# Antibody Fv changes against primosomal replication protein N

Target, primosomal replication protein N from Neisseriales: MQNQLVLTAAVEREDALRYTPAGLPVLEMWLRHQSRQREAGFERDVGCEVQALLIGEAARKLSGSLAGKMVTVSGFLSQRSLRNPRLVLHIEHVEFVKG

Starting Fv, numbered sequentially along each chain: VH: QVQLPESGPRLVKPSETLSLTCSVSGESIKTTEVDWTWIRQHPGKGLEWIGNIDYDGDTYYSPSLKTRLTISIDTSKNQFYLRLNSATAADTAVYYCARDIEEYTTGKYWIYGMDVWGQGTTVTVSS VL: DIVMTQSPLSLPVTPGEPASISCRSSQSLKNSLGTDLLDWYLQKPGQSPQLLIYLVSNRFSGVPDRFSGSGSGTYFTLKISRVEAEDVGVYYCMQSQNQRFTFGQGTKVEIK

Predicted structure:
Amino acid sequence: MQNQLVLTAAVEREDALRYTPAGLPVLEMWLRHQSRQREAGFERDVGCEVQALLIGEAARKLSGSLAGKMVTVSGFLSQRSLRNPRLVLHIEHVEFVKG
Amino acid sequence: QVQLPESGPRLVKPSETLSLTCSVSGESIKTTEVDWTWIRQHPGKGLEWIGNIDYDGDTYYSPSLKTRLTISIDTSKNQFYLRLNSATAADTAVYYCARDIEEYTTGKYWIYGMDVWGQGTTVTVSS
Amino acid sequence: DIVMTQSPLSLPVTPGEPASISCRSSQSLKNSLGTDLLDWYLQKPGQSPQLLIYLVSNRFSGVPDRFSGSGSGTYFTLKISRVEAEDVGVYYCMQSQNQRFTFGQGTKVEIK
């Protein structure tokens, strides 16, 4: 089944690199999106803030490089945990947007 | 080994603030997939969840205690704290801190639940 | 406001016999993924609680295979196939939906 989100956003906040108990690197960030979208034939301003995370070697590679940048990210949505239904974007790919 | 000793005053006067510290040893309190939890047990009674602070610093409180309760974390000291304002005799209990873990980033959940508990500290609220 | 109700509250047992403890919730413990968020804890006399079974049926590390959990939705059971003297203590079920935790009242297991 498909589960794909693509978002262009500013990285408003990037947490310090952290690790799971098993030692996998985790990079958490907050993405702020603003755009104009056409919906039902009308154009409107939209905006959202999305919590996202990057796990594994990509997290270690990109740590410290994302805050304040404009990026296009793609990945999938999941609950934060079994007990926490808050949606989190699990990033699979990051592309920097030329400033 | 992860250890979670609780500390704080054994006697608290009514209307004063009950304050406890949980010192985390053997693990960084900044570790992801781990939440830090307070539980209490009244004399001769069962377990009652007080609240927890997750690894992002967000707090979750028992509804019955929420208006009096603050849980906080100090990563530089590797400690988390319980403050319960306006204490009454009904707050007399053994207080436990616990590590609540959910490790899923290695494929399957291998460790889940409150797998490490402190030894407990008794707090008496009386004049 | 999920209420957890255990039965029985007191369970005297003879060593070598089976034991069963039930836990009922006032509403389903399934999350949006269909996972039942129900765990079992044991508090032995004079000790801190310890994790026994997580997510209905998974034994925590070091828990003997005479312990088993089952159930779904609103009704769950912990079974001890053959009670040993070391199994005495108070057993608690606990739900953890939406980061709001509720323990059952506890079931005291003791040797008769």

All structures and binding outcomes here are computed predictions, not measurements.

## Heavy Asp56Tyr and Thr106Leu

This mutant ranks worse than the starting design. In CDR-H2, Asp56 forms salt bridges with target Arg18 and Arg80, despite lying near the acidic Asp15 and Glu28. Tyr56 gives these up to lie against target Asp15, Glu28 and Trp30, while heavy Thr32 loses hydrogen bonds to the target backbone. Leu106 loses threonine's marginal contact with target Ala22.

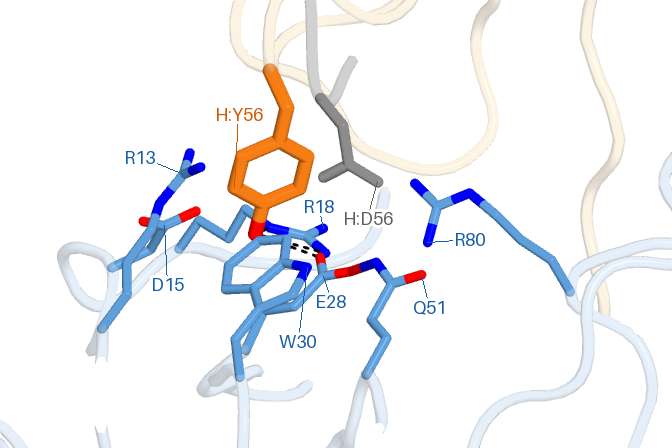
Heavy Asp56Tyr near target Arg18, Glu28, Trp30 and Arg80, with the old side chain gray, the new one orange and target residues blue. These views use one predicted model apiece and draw its polar contacts as dashes; the text goes by what most predictions agree on, which may be fewer bonds.

## Heavy Asp54Val, Asp56Ser and Glu103Asp

Predicted binding is essentially unchanged, so the starting design stays the running best. Ser56 sheds both the salt bridges and the nearby like charges, which may offset each other. Val54, like the aspartate before it, makes little contact. In CDR-H3, Asp103 keeps its contact with target Pro21 and its hydrogen bond to the Ala22 backbone.

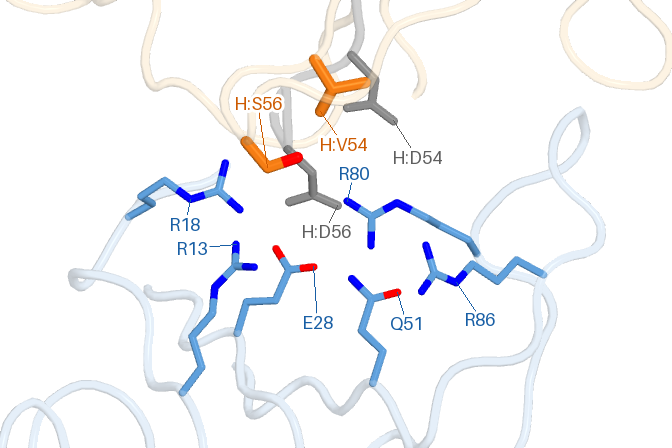
Heavy Asp56Ser and Asp54Val near target Arg18, Glu28, Arg80 and Arg86.

## Light Ser32Arg, Thr35Ile and Leu37Thr

Predicted affinity falls with these CDR-L1 changes. Arg32 loses serine's hydrogen bond to target Gln79, and Ile35 remains peripheral. Leu37 rests against target Leu82 and Arg83, a contact that the shorter, more polar threonine does not maintain. Either loss could contribute.

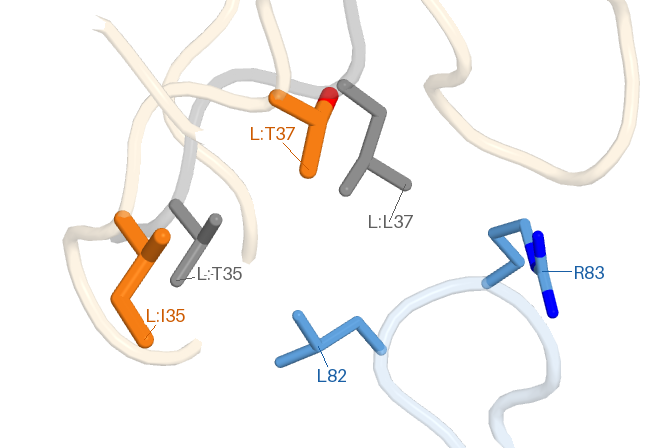
Light Leu37Thr and Thr35Ile beside target Leu82 and Arg83.

## Heavy Thr32Val and Asp56Phe

The mutant comes out ahead in the prediction and becomes the running best. In CDR-H1, Val32 loses threonine's side-chain hydrogen bonds but keeps the backbone pairing with target Tyr19 and packs against Arg18, Tyr19, Thr20 and Val26.

Phe56 trades salt bridges for packing across target Glu28, Gln51, Leu53, Arg80 and Val88. An uncharged ring plausibly suits this partly nonpolar patch and avoids repelling Glu28; the earlier tyrosine, with its added hydroxyl, sits toward Trp30 instead. Heavy Asp58 picks up a salt bridge with target Arg80, and new hydrogen bonds link heavy Asp54 to target Asn84 and the heavy Lys30 backbone to target Arg18.

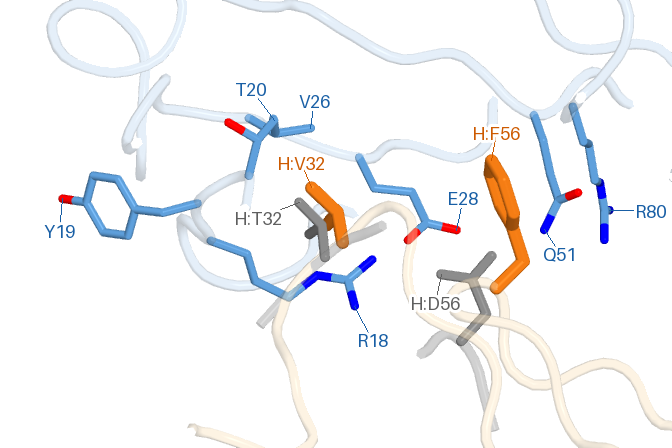
Heavy Asp56Phe and Thr32Val among target Arg18, Tyr19, Val26, Glu28, Gln51 and Arg80.

## Heavy Phe56Ser and Asp58Glu

Predicted affinity drops sharply. Ser56 hydrogen-bonds to target Arg80 but cannot cover the ring's patch. Asp58 pairs with both target Arg80 and Arg86, whereas the longer Glu58 pairs only with Arg86, despite carrying the same charge.

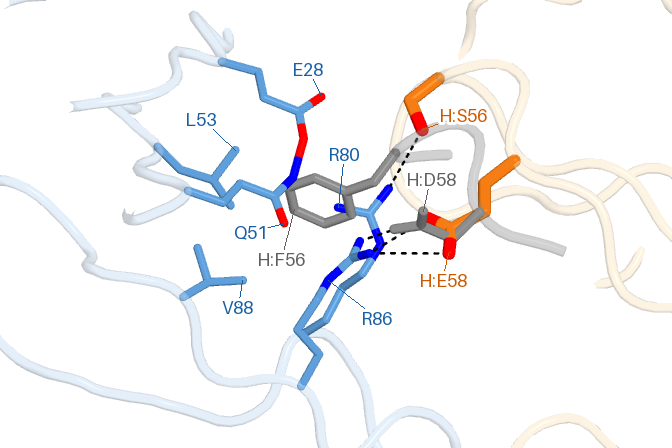
Heavy Phe56Ser and Asp58Glu near target Leu53, Arg80, Arg86 and Val88.

## Heavy Glu103Val

This mutant ranks worse. Both side chains lie against target Pro21, so the local contacts do not explain the result. Farther away, the new hydrogen bonds from heavy Lys30 and Asp54 disappear and heavy Phe56 leaves target Val88, suggesting a small shift in the pose.

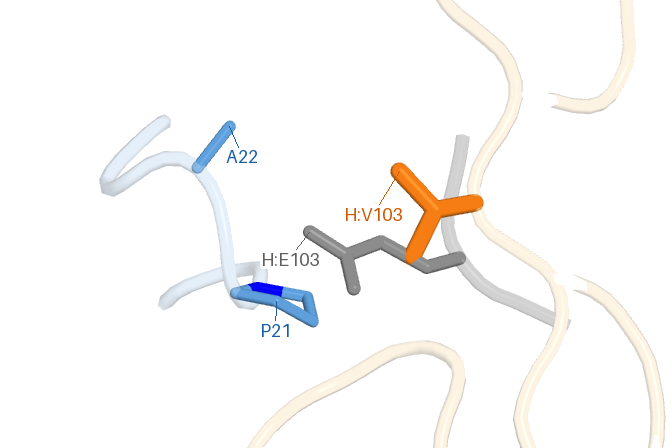
Heavy Glu103Val beside target Pro21 and Ala22.

## Heavy Phe56Leu

The mutant comes out far behind in the prediction. Leucine retains the packing on target Glu28 but loses Gln51, Leu53, Arg80 and Val88. Because this change is made alone, it shows that hydrophobicity is not enough here; the breadth of the flat ring probably matters.

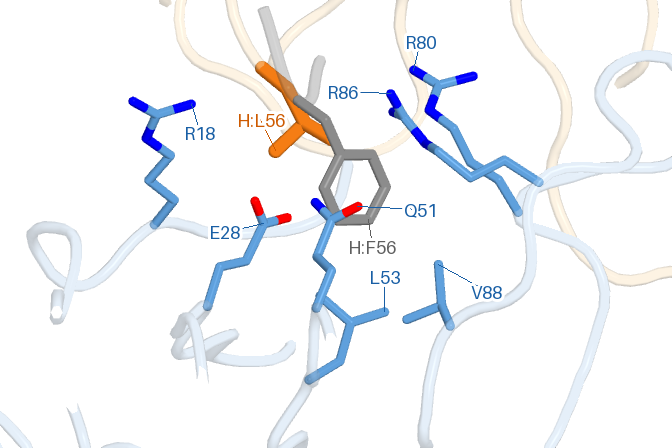
Heavy Phe56Leu among target Glu28, Gln51, Leu53, Arg80 and Val88.

## Heavy Tyr55Trp and Phe56Lys

Predicted binding is greatly reduced. Trp55 lies against target Asp15 and Arg18, in place of Tyr55's backbone hydrogen bond to Arg18. Lys56 forms a salt bridge with target Glu28, but the ring's packing is gone, and heavy Asp58 loses its salt bridges. Matching Glu28's charge seems to be poor compensation.

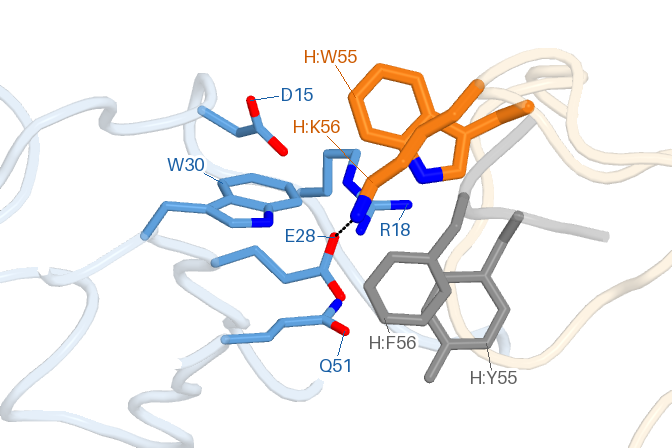
Heavy Phe56Lys and Tyr55Trp near target Asp15, Arg18 and Glu28, with the old binder laid onto the new pose.

## Heavy Asp58Glu and Tyr112Gly

The pair ranks far worse than the running best. Glu58 again keeps target Arg86 and loses Arg80, this time with Phe56 still present. In CDR-H3, Gly112 removes the side chain that rests on target Leu82 and Arg83. The two costs cannot be separated.

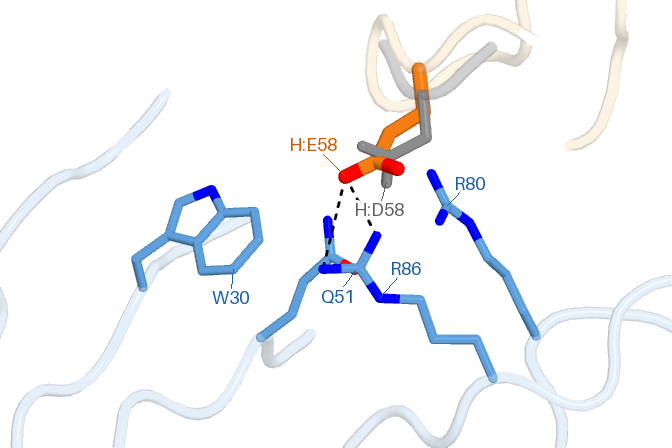
Heavy Asp58Glu near target Arg80 and Arg86.

## Heavy Tyr112Gln

Predicted affinity holds about level, and Tyr112 stays. Glutamine lies against target Leu82 and Arg83 just as tyrosine does, so this position appears not to need an aromatic ring.

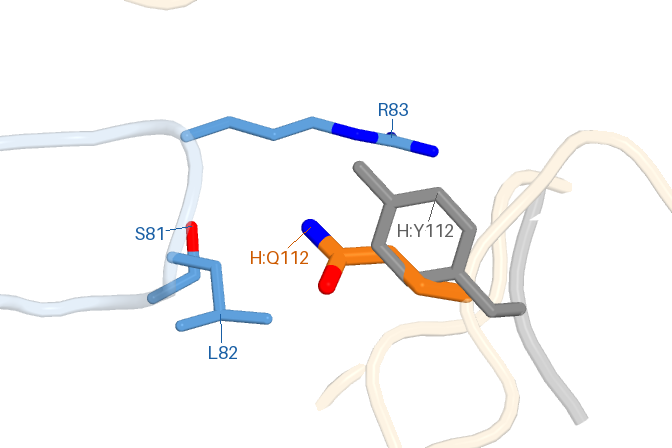
Heavy Tyr112Gln beside target Ser81, Leu82 and Arg83.

## Heavy Val32Thr, Phe56Asp and Glu102Asp

Predicted affinity is much lower. Thr32 regains its hydrogen bonds to the target backbone but loses packing on Thr20 and Val26. Asp56 pairs with target Arg18, again close to Asp15 and Glu28. In CDR-H3, Asp102 adds a hydrogen bond to target Ser81 and a salt bridge with Arg83. These polar gains apparently do not repay the lost packing.

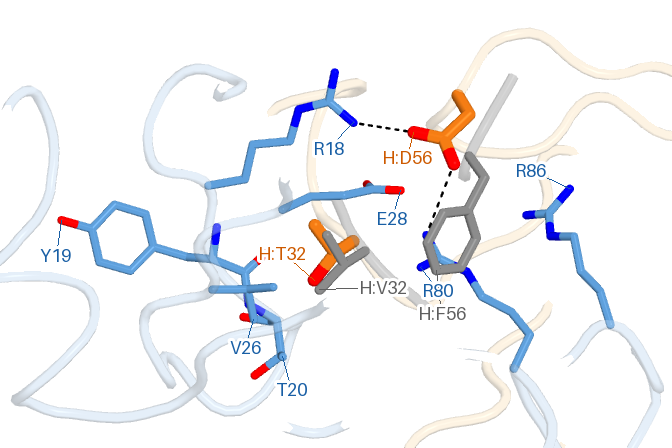
Heavy Val32Thr and Phe56Asp near target Arg18, Tyr19, Val26 and Glu28.

## Heavy Phe56Asp, Asp58Leu and Tyr60His

This mutant comes out behind in the prediction. Asp56 pairs with target Arg80 but sits near Glu28 and leaves the ring's patch uncovered. Neither Leu58 nor His60 holds a steady contact, so Asp58's salt bridges vanish along with Tyr60's hydrogen bonds to target Asn84 and Arg86.

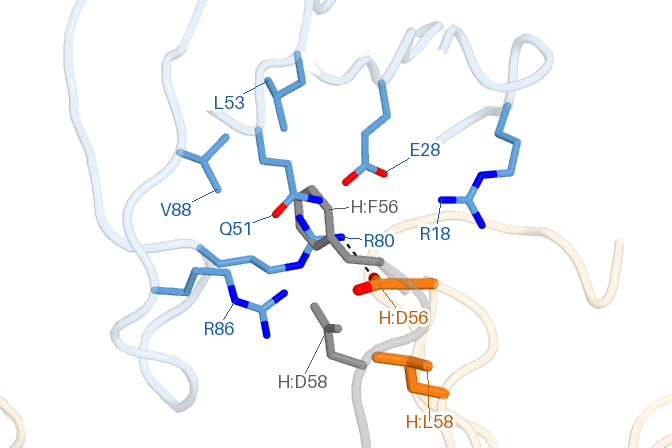
Heavy Phe56Asp and Asp58Leu near target Glu28, Arg80 and Arg86.

## Heavy Lys30Thr

Predicted affinity rises, and Thr30 joins the running best. Both CDR-H1 residues touch target Arg18 and hydrogen-bond to it through their backbone, so the contacts do not explain the gain. Removing a positive charge beside an arginine is one possible reason.

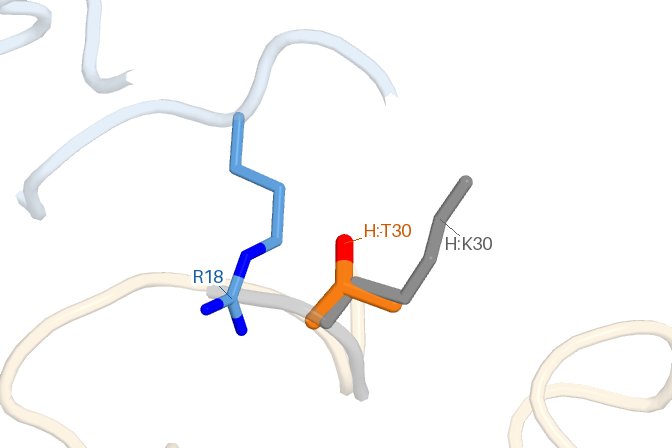
Heavy Lys30Thr beside target Arg18.

## Heavy Glu103Phe, light Ser96Asp and light Gln97Leu

The mutant ranks better, and all three changes are carried forward. Heavy Phe103 extends the packing from target Pro21 to Ala22, a nonpolar surface of which the earlier valine covers only Pro21. In CDR-L3, Asp96 keeps serine's contact with target Arg83 and adds a salt bridge. Light Leu97, like glutamine, only grazes Arg83. The ring and the charge pair are both plausible contributors, but neither is tested alone.

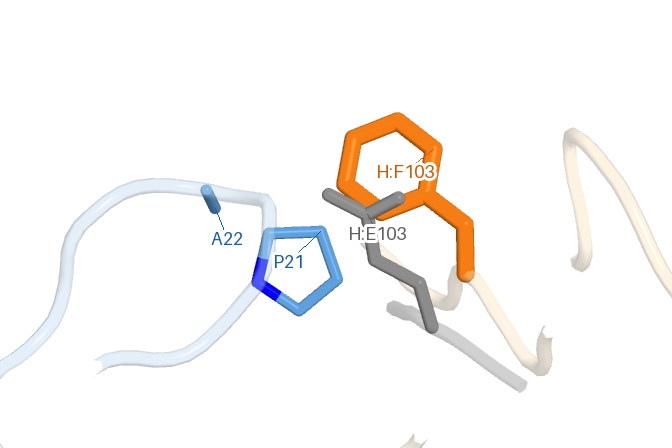
Heavy Glu103Phe beside target Pro21 and Ala22.

## Heavy Asp58Asn and light Phe101Asp

Predicted binding is sharply reduced. Heavy Asn58 has nearly the shape of aspartate but no charge, and the salt bridges with target Arg80 and Arg86 disappear. In CDR-L3, Asp101 loses phenylalanine's packing on target Arg83 without forming a salt bridge in return.

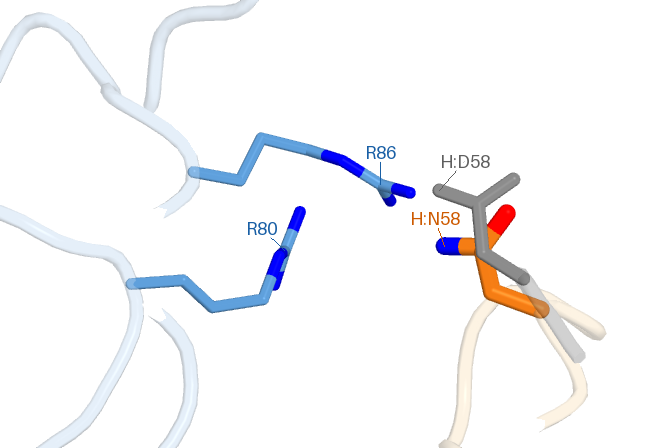
Heavy Asp58Asn near target Arg80 and Arg86.

## Heavy Tyr112Ile, light Asn31Leu and light Asp96Glu

This combination ranks far worse. Heavy Ile112 still rests on target Leu82, now also touching Arg83, and light Glu96 keeps the Arg83 salt bridge. Light Leu31 packs against target Leu82 but cannot make asparagine's hydrogen bond to its backbone, and light Ser32 loses its bond to target Gln79. This loss of CDR-L1 hydrogen bonds is a possible cause, though no change is isolated.

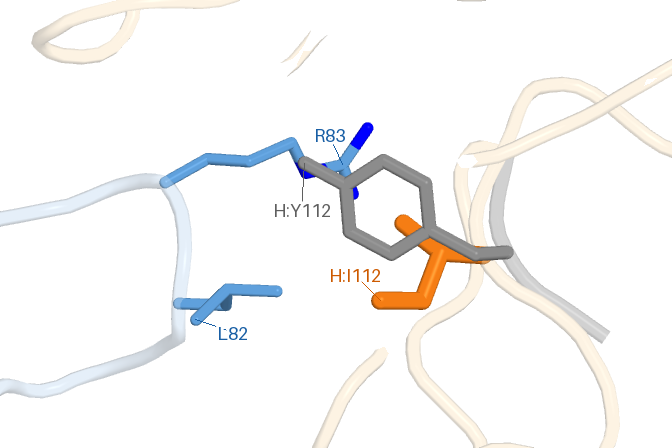
Heavy Tyr112Ile beside target Leu82 and Arg83.

## The resulting design

The overall best carries heavy Lys30Thr, Thr32Val, Asp56Phe and Glu103Phe, with light Ser96Asp and Gln97Leu. It ranks far better than the starting design, and its predicted interface is confident.

Its sequence: VH: QVQLPESGPRLVKPSETLSLTCSVSGESITTVEVDWTWIRQHPGKGLEWIGNIDYFGDTYYSPSLKTRLTISIDTSKNQFYLRLNSATAADTAVYYCARDIEFYTTGKYWIYGMDVWGQGTTVTVSS VL: DIVMTQSPLSLPVTPGEPASISCRSSQSLKNSLGTDLLDWYLQKPGQSPQLLIYLVSNRFSGVPDRFSGSGSGTYFTLKISRVEAEDVGVYYCMQDLNQRFTFGQGTKVEIK

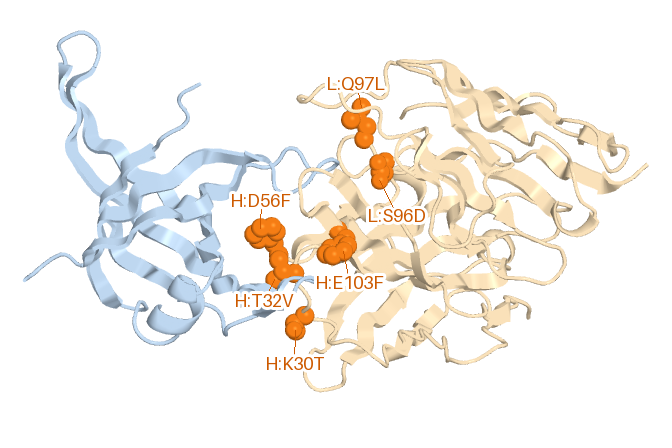
The whole complex, with the target pale blue, the binder pale orange and side chains that differ from the start as orange spheres.

## What this target wants from a binder

The predictions most clearly favor phenylalanine at heavy 56, spread over target Glu28, Gln51, Leu53, Arg80 and Val88. Beside it, they favor heavy Asp58 pairing with target Arg80 and Arg86, supported by heavy Asp54 and Tyr60. Every mutant that replaces Asp58 ranks worse, although each carries other changes.

Along target Arg18 to Val26, the favored arrangement is threonine rather than lysine at heavy 30, valine at heavy 32 with its backbone paired to Tyr19, and a ring at heavy 103 over Pro21 and Ala22.

Target Leu82 and Arg83 are held by both chains. The best design offers packing from heavy Tyr112 and light Leu37 and Phe101, salt bridges from heavy Asp35 and Asp100 and light Asp96, and backbone-directed hydrogen bonds from heavy Glu102 and light Asn31, Asn98 and Gln99. Heavy 112 also accepts glutamine.

The predictions argue against leucine, small residues or charges in place of heavy Phe56, and against valine at heavy 103. Less certainly, they disfavor lengthening or neutralizing heavy Asp58, removing the CDR-L1 hydrogen bonds, and trading established packing for a new salt bridge.